User: The target is a bacterial Imm33-like domain-containing protein: MDWNFVTQEQKAKCQALGSEFWPIELDQKIGISSNVKDGIVPINGLRHLPEADTTGWYIWAGEEMDTSDDFFLPLHVKHLGNWNSEVLKFLALPPGWRFLKAGDYEDVWFDGSLLT

The starting design is an 83-residue minibinder: RVSYEELKTLSYEELKTALRELAAELDPEAGERVLSQAPEDSPESIRQLRASYSSALQAAESQGAIEEAGRRFASGEGMVDAQ

Modelled complex:
Amino acid sequence: MDWNFVTQEQKAKCQALGSEFWPIELDQKIGISSNVKDGIVPINGLRHLPEADTTGWYIWAGEEMDTSDDFFLPLHVKHLGNWNSEVLKFLALPPGWRFLKAGDYEDVWFDGSLLT
Amino acid sequence: RVSYEELKTLSYEELKTALRELAAELDPEAGERVLSQAPEDSPESIRQLRASYSSALQAAESQGAIEEAGRRFASGEGMVDAQ
Repeated sequence: MDWNFVTQEQKAKCQALGSEFWPIELDQKIGISSNVKDGIVPINGLRHLPEADTTGWYIWAGEEMDTSDDFFLPLHVKHLGNWNSEVLKFLALPPGWRFLKAGDYEDVWFDGSLLT
Repeated sequence: RVSYEELKTLSYEELKTALRELAAELDPEAGERVLSQAPEDSPESIRQLRASYSSALQAAESQGAIEEAGRRFASGEGMVDAQ
């Protein structure tokens, strides 16, 4: 995975949306559901304020969320492209941002309730 | 409740109805505020209502899982990097 290319895509996405640029580091963690690897759509993401070594991102797949305690598992950023590479471009958006991606379809929006 | 496939095809009036119904379970006043900010049948209002519906639904369904993940991340339990 060429992370320099990914970073350039992330900067372009932030510029297009008029947002600040909140980069992530390869050794930070994201929360991810195991079904993201399964090719299930839509892929959803949301960003809370980062804490400790987390990016604040939580990413999951599908129409229904499992409410189990182990639904989100920690994954280092550097391995995320092996799970899904299509959403990497969103991951420098600031806390409060959300996305939904299904092939060519994408929604990206700010949700201030995530910050409170 | 409305699925992703259905949500992306709803008309403006159907989106308002769906959002009002969801908000009635969660926070009716917040739902009416969102509706008042999207008063016209336009592509922008449709996008705004879809986003608001998704945010409300996902917040209601994800809050416990996110809180639990935060606790596990602090302990390092369940790392999946080897996958």

Where do they meet?

Reply: Every structure and outcome here is a computed prediction, with no binding measurement behind it. The binder's fourth helix lies across the target's strands and loops, running from target Trp109 and Arg98, past Trp60 and Met65, to Tyr58 and Phe72. The binder's tail loop continues along target Pro74, His76 and His79, while its first helix reaches target Pro42 and Glu63.

User: What does Tyr4 to Phe do in that first helix?

Reply: It is predicted to be neutral, so the start remains the working design. Tyr4 rests against target Pro42, Glu63, Leu100 and Ala102, with a backbone hydrogen bond to Glu63. Phe keeps the ring without the hydroxyl, but this candidate's placement is too uncertain to show which contacts survive.

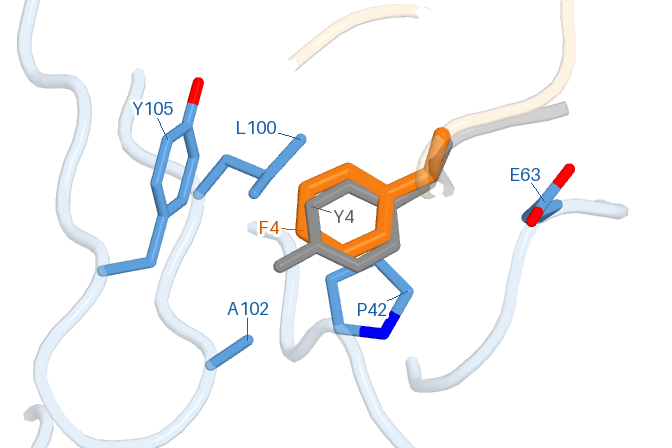
Tyr4 to Phe, with the old side chain gray, the new one orange, and target Pro42, Glu63, Leu100, Ala102 and Tyr105 blue. Only one of the repeated predictions is pictured each time, with dashes for its possible hydrogen bonds; the description keeps to bonds found in a majority of the models.

User: And Asp81 to Thr, in the binder's tail?

Reply: It ranks worse. Asp81 hydrogen-bonds to the backbone and side chain of target His76 and touches His79. Thr has no reliably modelled position, though losing a carboxylate suited to those histidines is a plausible cost.

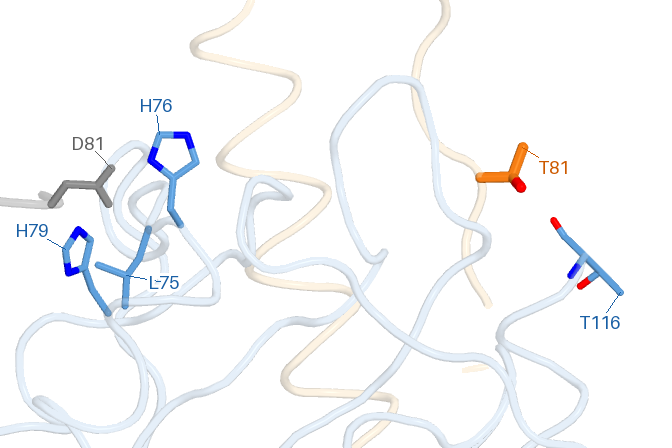
Asp81 to Thr, laid onto the earlier pose, with target Leu75, His76 and His79.

User: What about Asp81 to Ile?

Reply: This is also a poorer predicted binder. Its placement is uncertain, but an Ile side chain cannot make Asp's hydrogen bonds to target His76. Both results suggest that this spot prefers an acid to an uncharged, branched residue.

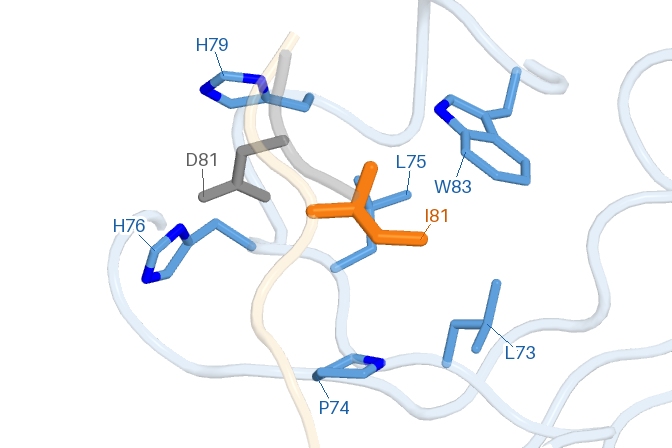
Asp81 to Ile, with target Pro74, His76, His79 and Trp83.

User: How does Phe73 to Arg fare, in the fourth helix?

Reply: It ranks about the same and is not kept. Phe73 sits among target Ile30, Gly31, Thr54, Tyr58, Leu73 and Pro74, and its backbone bonds to Lys29. Arg finds no lasting partner, and the binder adopts a different pose, so the tie does not show that this largely nonpolar patch accepts a charge.

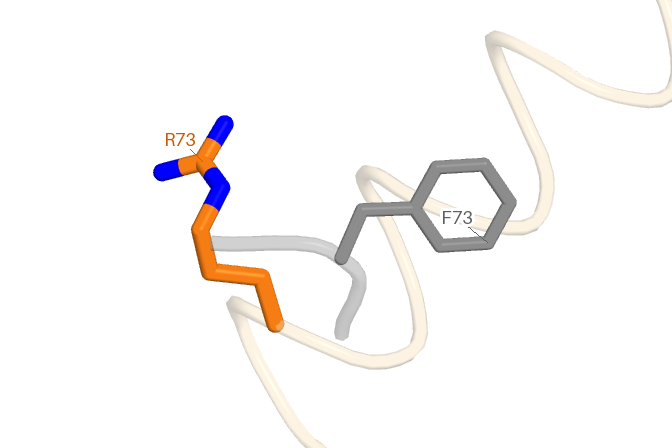
Phe73 to Arg, with the old binder laid onto the new pose and no target residue close enough to draw.

User: What happens with Glu77 to Asp, in the tail?

Reply: The substitution is predicted to be deleterious. Glu77 only grazes target Pro74, and Asp carries the same charge on a shorter chain. No dependable pose emerges, and the contacts leave the drop unexplained.

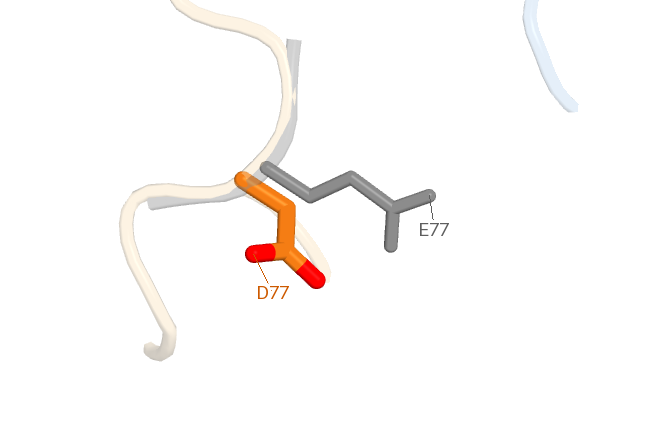
Glu77 to Asp, with no target residue near enough to draw.

User: And Ile66 to Leu, in the fourth helix?

Reply: That candidate ranks worse. Ile66 nestles against target Leu46, His48, Tyr58 and Phe72. Leu is equally large and hydrophobic but branches farther from the backbone, so shape may matter here, although the candidate cannot be placed with confidence.

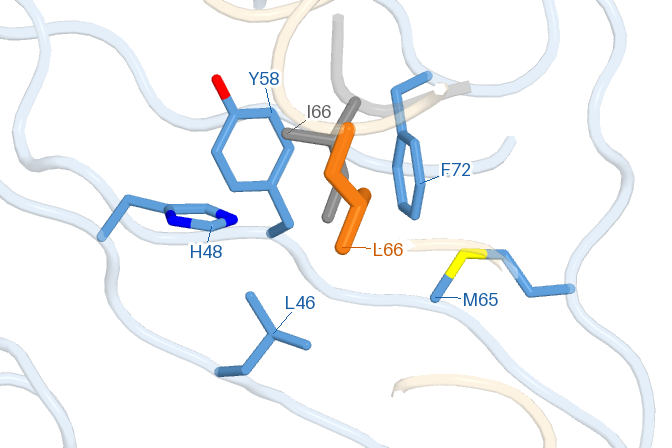
Ile66 to Leu, with target Leu46, His48, Tyr58 and Phe72.

User: What about Glu5 to Ile, in the first helix?

Reply: It gives a poorer predicted binder. Glu5 merely brushes target Glu63, and the Ile version has no trustworthy pose, so the contacts offer no clear reason. The start is still the working design.

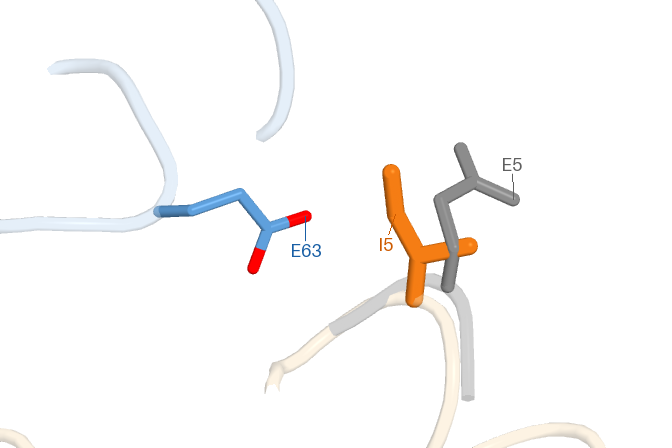
Glu5 to Ile, laid onto the earlier pose, with target Glu63.

User: What does Ser62 to Thr do, midway along the fourth helix?

Reply: It ranks far better and becomes the working design. Ser62 touches only target Met65, whereas Thr reaches Trp60 too. Its extra methyl group probably fills space between these hydrophobic side chains. Elsewhere, binder Glu61 gains contact with target Met65, and binder Phe73 trades target Ile30 and Thr54 for Phe72.

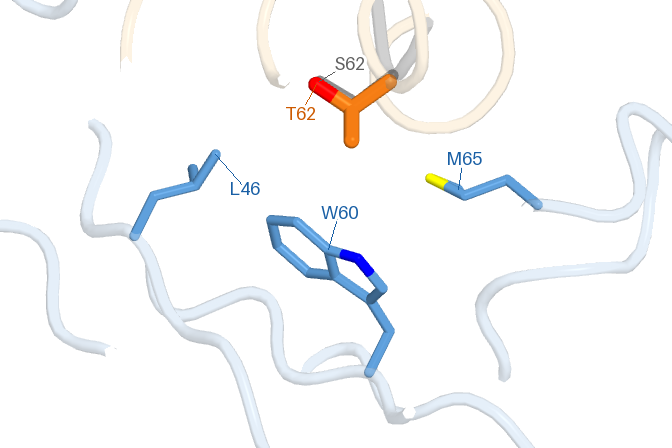
Ser62 to Thr, with target Leu46, Trp60 and Met65.

User: And Glu68 to Arg, on the same helix?

Reply: It is predicted to be deleterious, so Glu stays. Glu68 lies near the like charge of target Asp69. Arg forms a salt bridge there and hydrogen-bonds to the backbone of target Thr67 and Ser68. That chemistry looks favorable and does not account for the result.

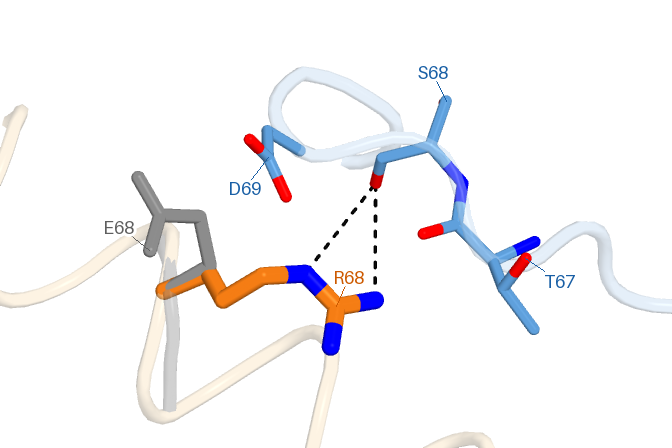
Glu68 to Arg, with target Thr67, Ser68 and Asp69.

User: How does Tyr4 to Phe fare with the binder's Thr62 in place?

Reply: Here it ranks far worse. Phe retains Tyr's contacts with target Pro42, Glu63, Leu100, Ala102 and Tyr105, including the backbone hydrogen bond, so nothing local explains the fall. A substitution that is neutral in one background can be costly in another.

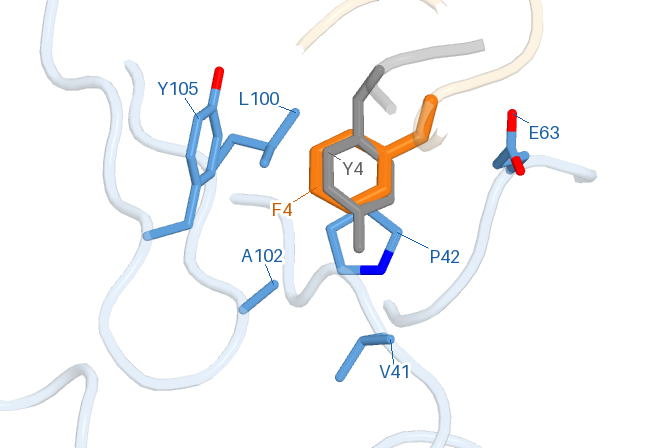
Tyr4 to Phe, with target Pro42, Glu63, Leu100 and Tyr105.

User: What about Val80 to Thr, in the tail?

Reply: This is a better predicted binder and is carried forward. Val80 lies against target Leu73, Leu75 and Trp83 and pairs its backbone with Pro74. Thr, similar in shape but more polar, only skims Pro74 and Leu75. Binder Asp81 also loses its bond to the backbone of target His76, so the contacts do not explain the gain.

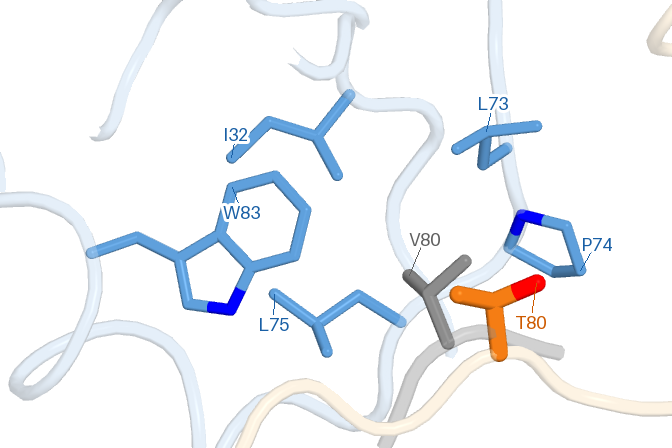
Val80 to Thr, with target Leu73, Pro74, Leu75 and Trp83.

User: What if Ala56 to Leu and Thr62 to Leu, in the fourth helix, come with Met79 to Trp in the tail?

Reply: The combination ranks far worse and is set aside. Binder position 56 has no stable target contact before or after. Leu62 keeps target Trp60 and Met65 and adds Phe71 and Phe72, while Trp79 keeps Met's contact with target Lys29 and adds Pro74. The extra packing does not explain the loss, and no single substitution can be blamed.

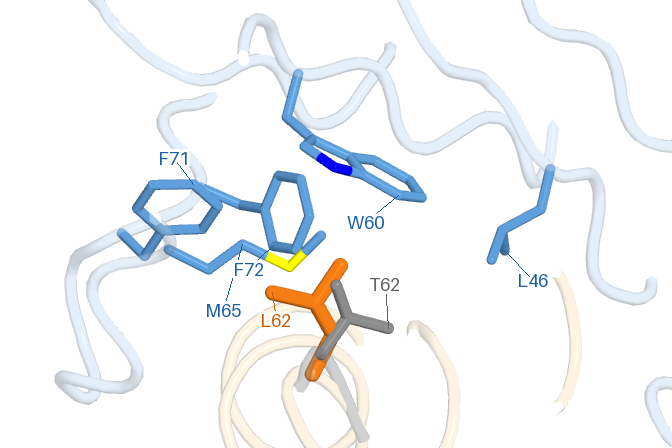
Thr62 to Leu, with target Trp60, Met65, Phe71 and Phe72.

User: And Thr62 to Leu, Glu68 to Arg and Met79 to Trp together?

Reply: This set ranks better, and all three enter the working design. Leu62 keeps target Trp60 and exchanges Met65 for Thr67, Phe71 and Phe72, a largely aromatic setting that suits it. Arg68 replaces the repulsion at target Asp69 with a salt bridge, and Trp79 extends from target Lys29 to Pro74 and His76. The pose shifts, taking binder Tyr4 off target Pro42 and Leu100 and pairing binder Arg33 with target Asp107.

The previous candidate differs only at positions 56 and 68, so Leu56 may be harmful, Arg68 may help in this company, or both.

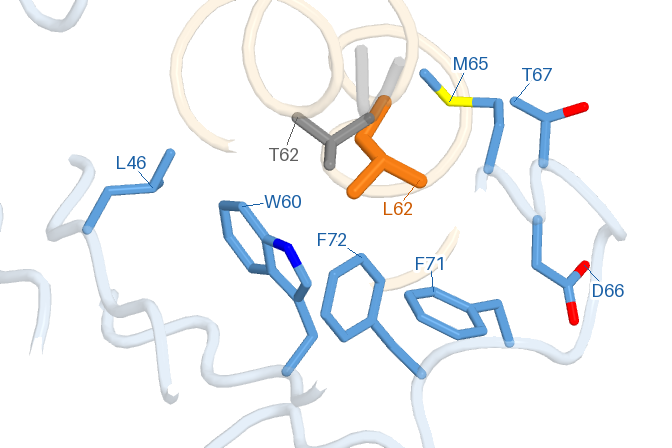
Thr62 to Leu, with target Trp60, Met65, Thr67, Phe71 and Phe72.

User: What about Ser52 to Ala, Ser55 to Asp and Gln58 to Lys, all in the fourth helix?

Reply: Together they are predicted to be strongly deleterious. Ser52 lightly touches target Leu100 and Tyr105, Ser55 hydrogen-bonds to target Asn44 and Arg98, and Gln58 bonds to target Trp60 and the backbone of Gly62 and Glu64. Afterward the pose shifts, Ala52 and Asp55 have no steady partners, and Lys58 scarcely reaches target Met65. Losing the hydrogen-bond network is the likely cost, though each substitution's share is unknown.

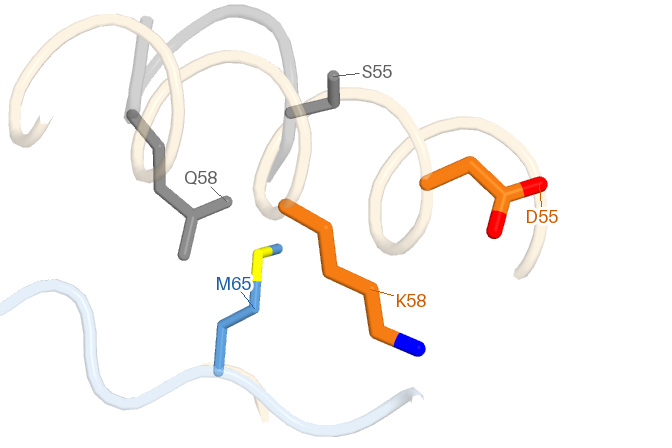
Gln58 to Lys and Ser55 to Asp, with the old binder laid onto the new pose and target Met65 drawn.

User: How about Ile66 to Val, with Asp81 to Lys and Ala82 to Lys in the tail?

Reply: That is a far poorer predicted binder. The smaller Val66 keeps target His48, Tyr58 and Phe72 but loses Leu46. Lys81 gives up Asp's hydrogen bonds to target His76 and His79, and Lys82 loses Ala's contact with target Trp83. This fits the earlier results at binder positions 66 and 81 without isolating either.

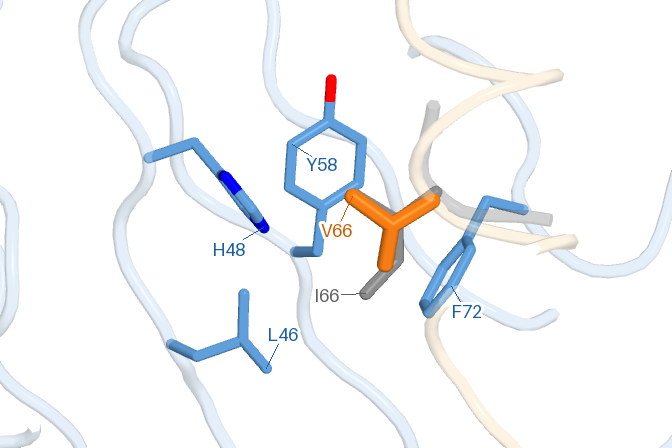
Ile66 to Val, with target Leu46, His48, Tyr58 and Phe72.

User: What does Ala51 to Leu do, in the fourth helix?

Reply: It is predicted to be neutral, and Ala stays. Ala51 touches target Pro42 and Leu100, with a backbone hydrogen bond to Glu63. Leu instead leans on target Pro42, Glu63 and Tyr105. Binder Arg50 gains a salt bridge to target Glu63 while binder Gln37 loses its bond to target Tyr105, so gains and losses may cancel.

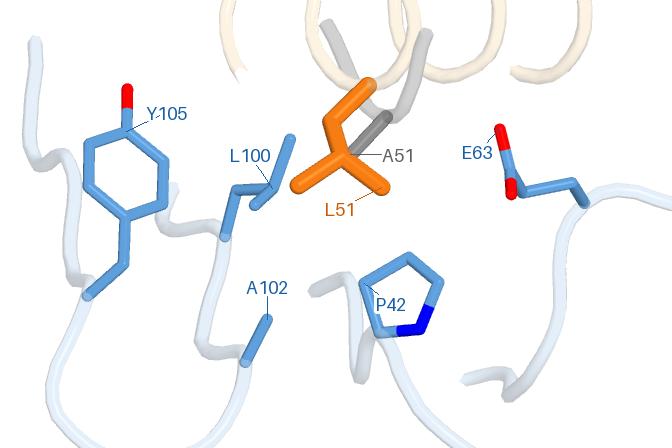
Ala51 to Leu, with target Pro42, Glu63, Leu100 and Tyr105.

User: And Gly78 to Trp, in the tail?

Reply: It ranks level with the working design and is not adopted. Gly and Trp alike make only glancing contact with target Pro74, so the large ring apparently finds little to rest on.

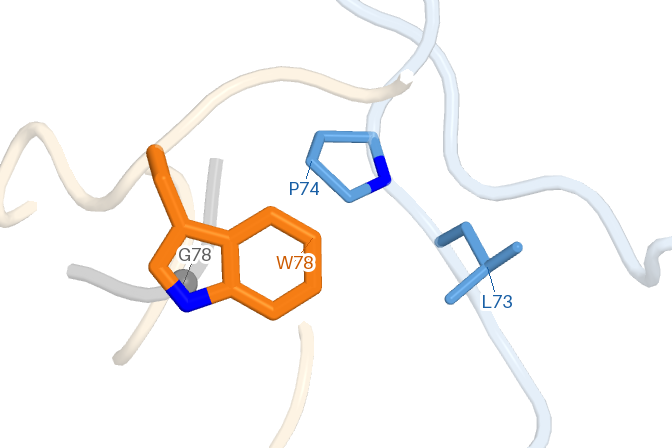
Gly78 to Trp, with target Leu73 and Pro74.

User: What about Phe73 to Val, in the fourth helix?

Reply: It ranks worse. Phe73 contacts target Gly31, Tyr58, Phe72, Leu73 and Pro74. Val touches target Lys29, Ile30, Thr54 and Pro74, losing both aromatic partners and the backbone bond to Lys29. The ring may help in this pose, though the earlier tie with Arg, in another pose, argues against calling it essential.

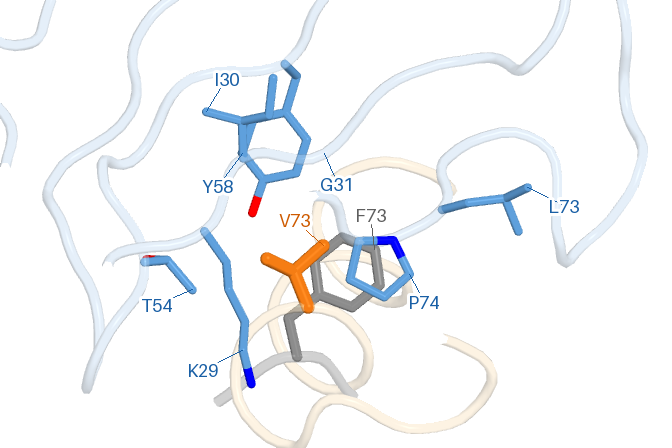
Phe73 to Val, with target Lys29, Ile30, Thr54, Tyr58 and Pro74.

User: And Ala69 to Trp, one helical turn back?

Reply: The result is a poorer predicted binder. Ala69 hardly reaches target Tyr58 and Phe72. Trp covers both, along with target Ile30, Gly31, Thr54 and Pro74, and hydrogen-bonds to the Phe72 backbone. However, binder Leu57, Leu62 and Ile66 lose target Met65, Thr67 and Leu46 respectively, suggesting that the bulk disturbs how the helix sits.

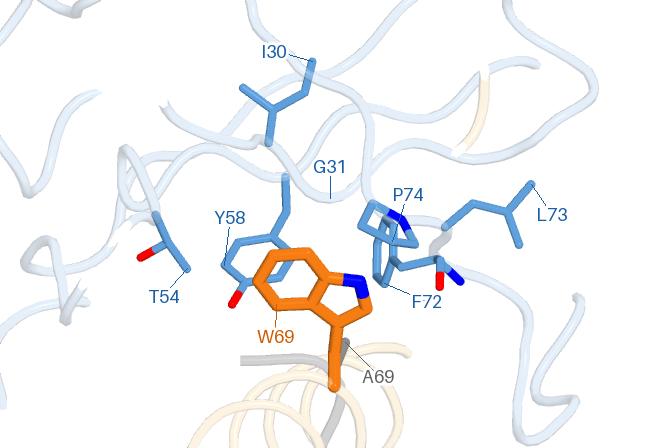
Ala69 to Trp, with target Ile30, Thr54, Tyr58, Phe72 and Pro74.

User: Which design ranks best overall?

Reply: The one carrying Ser62 to Leu, Glu68 to Arg, Met79 to Trp and Val80 to Thr, a far better predicted binder than the start, with a confidently modelled interface.

Its sequence is: RVSYEELKTLSYEELKTALRELAAELDPEAGERVLSQAPEDSPESIRQLRASYSSALQAAELQGAIERAGRRFASGEGWTDAQ

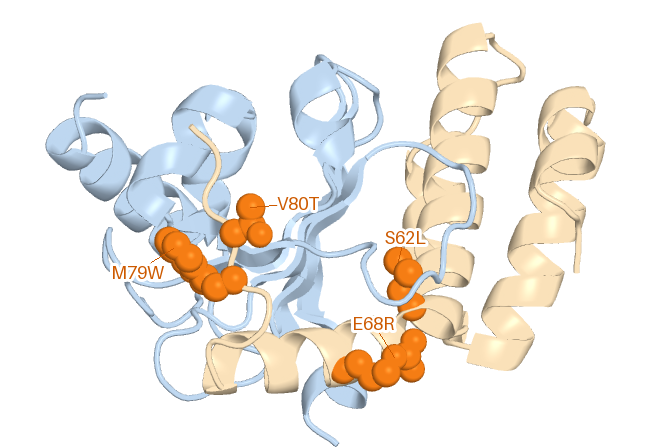
The whole final complex, with the target pale blue, the binder pale orange and side chains that differ from the start as orange spheres.

User: What does this target want from a binder?

Reply: The predictions favor a helix with a closely fitted hydrophobic middle. Binder position 62 does better with a side chain that reaches target Trp60: Thr gives the largest isolated gain, and Leu serves within the best combination. Ile is favored at 66, against target Leu46 and its aromatic neighbors, and Phe is preferred to Val at 73.

Polar contacts flank that middle. Binder Ser55 and Gln58, supported only as part of a group, supply uncharged hydrogen-bonding side chains for target Asn44, Arg98 and Trp60, and binder Asp81 suits target His76 and His79. Thr is favored over Val at 80 for unclear reasons, while Arg68 and Trp79 are favored only together with Leu62.

The predictions argue against bulk at binder position 69, replacing Asp81, reshaping Ile66, or putting Asp55 and Lys58 into the polar network. They also favor leaving Tyr4, Glu5 and Glu77 alone. Added contacts or a new salt bridge do not by themselves make a better predicted binder, so each substitution needs judging in the design that carries it.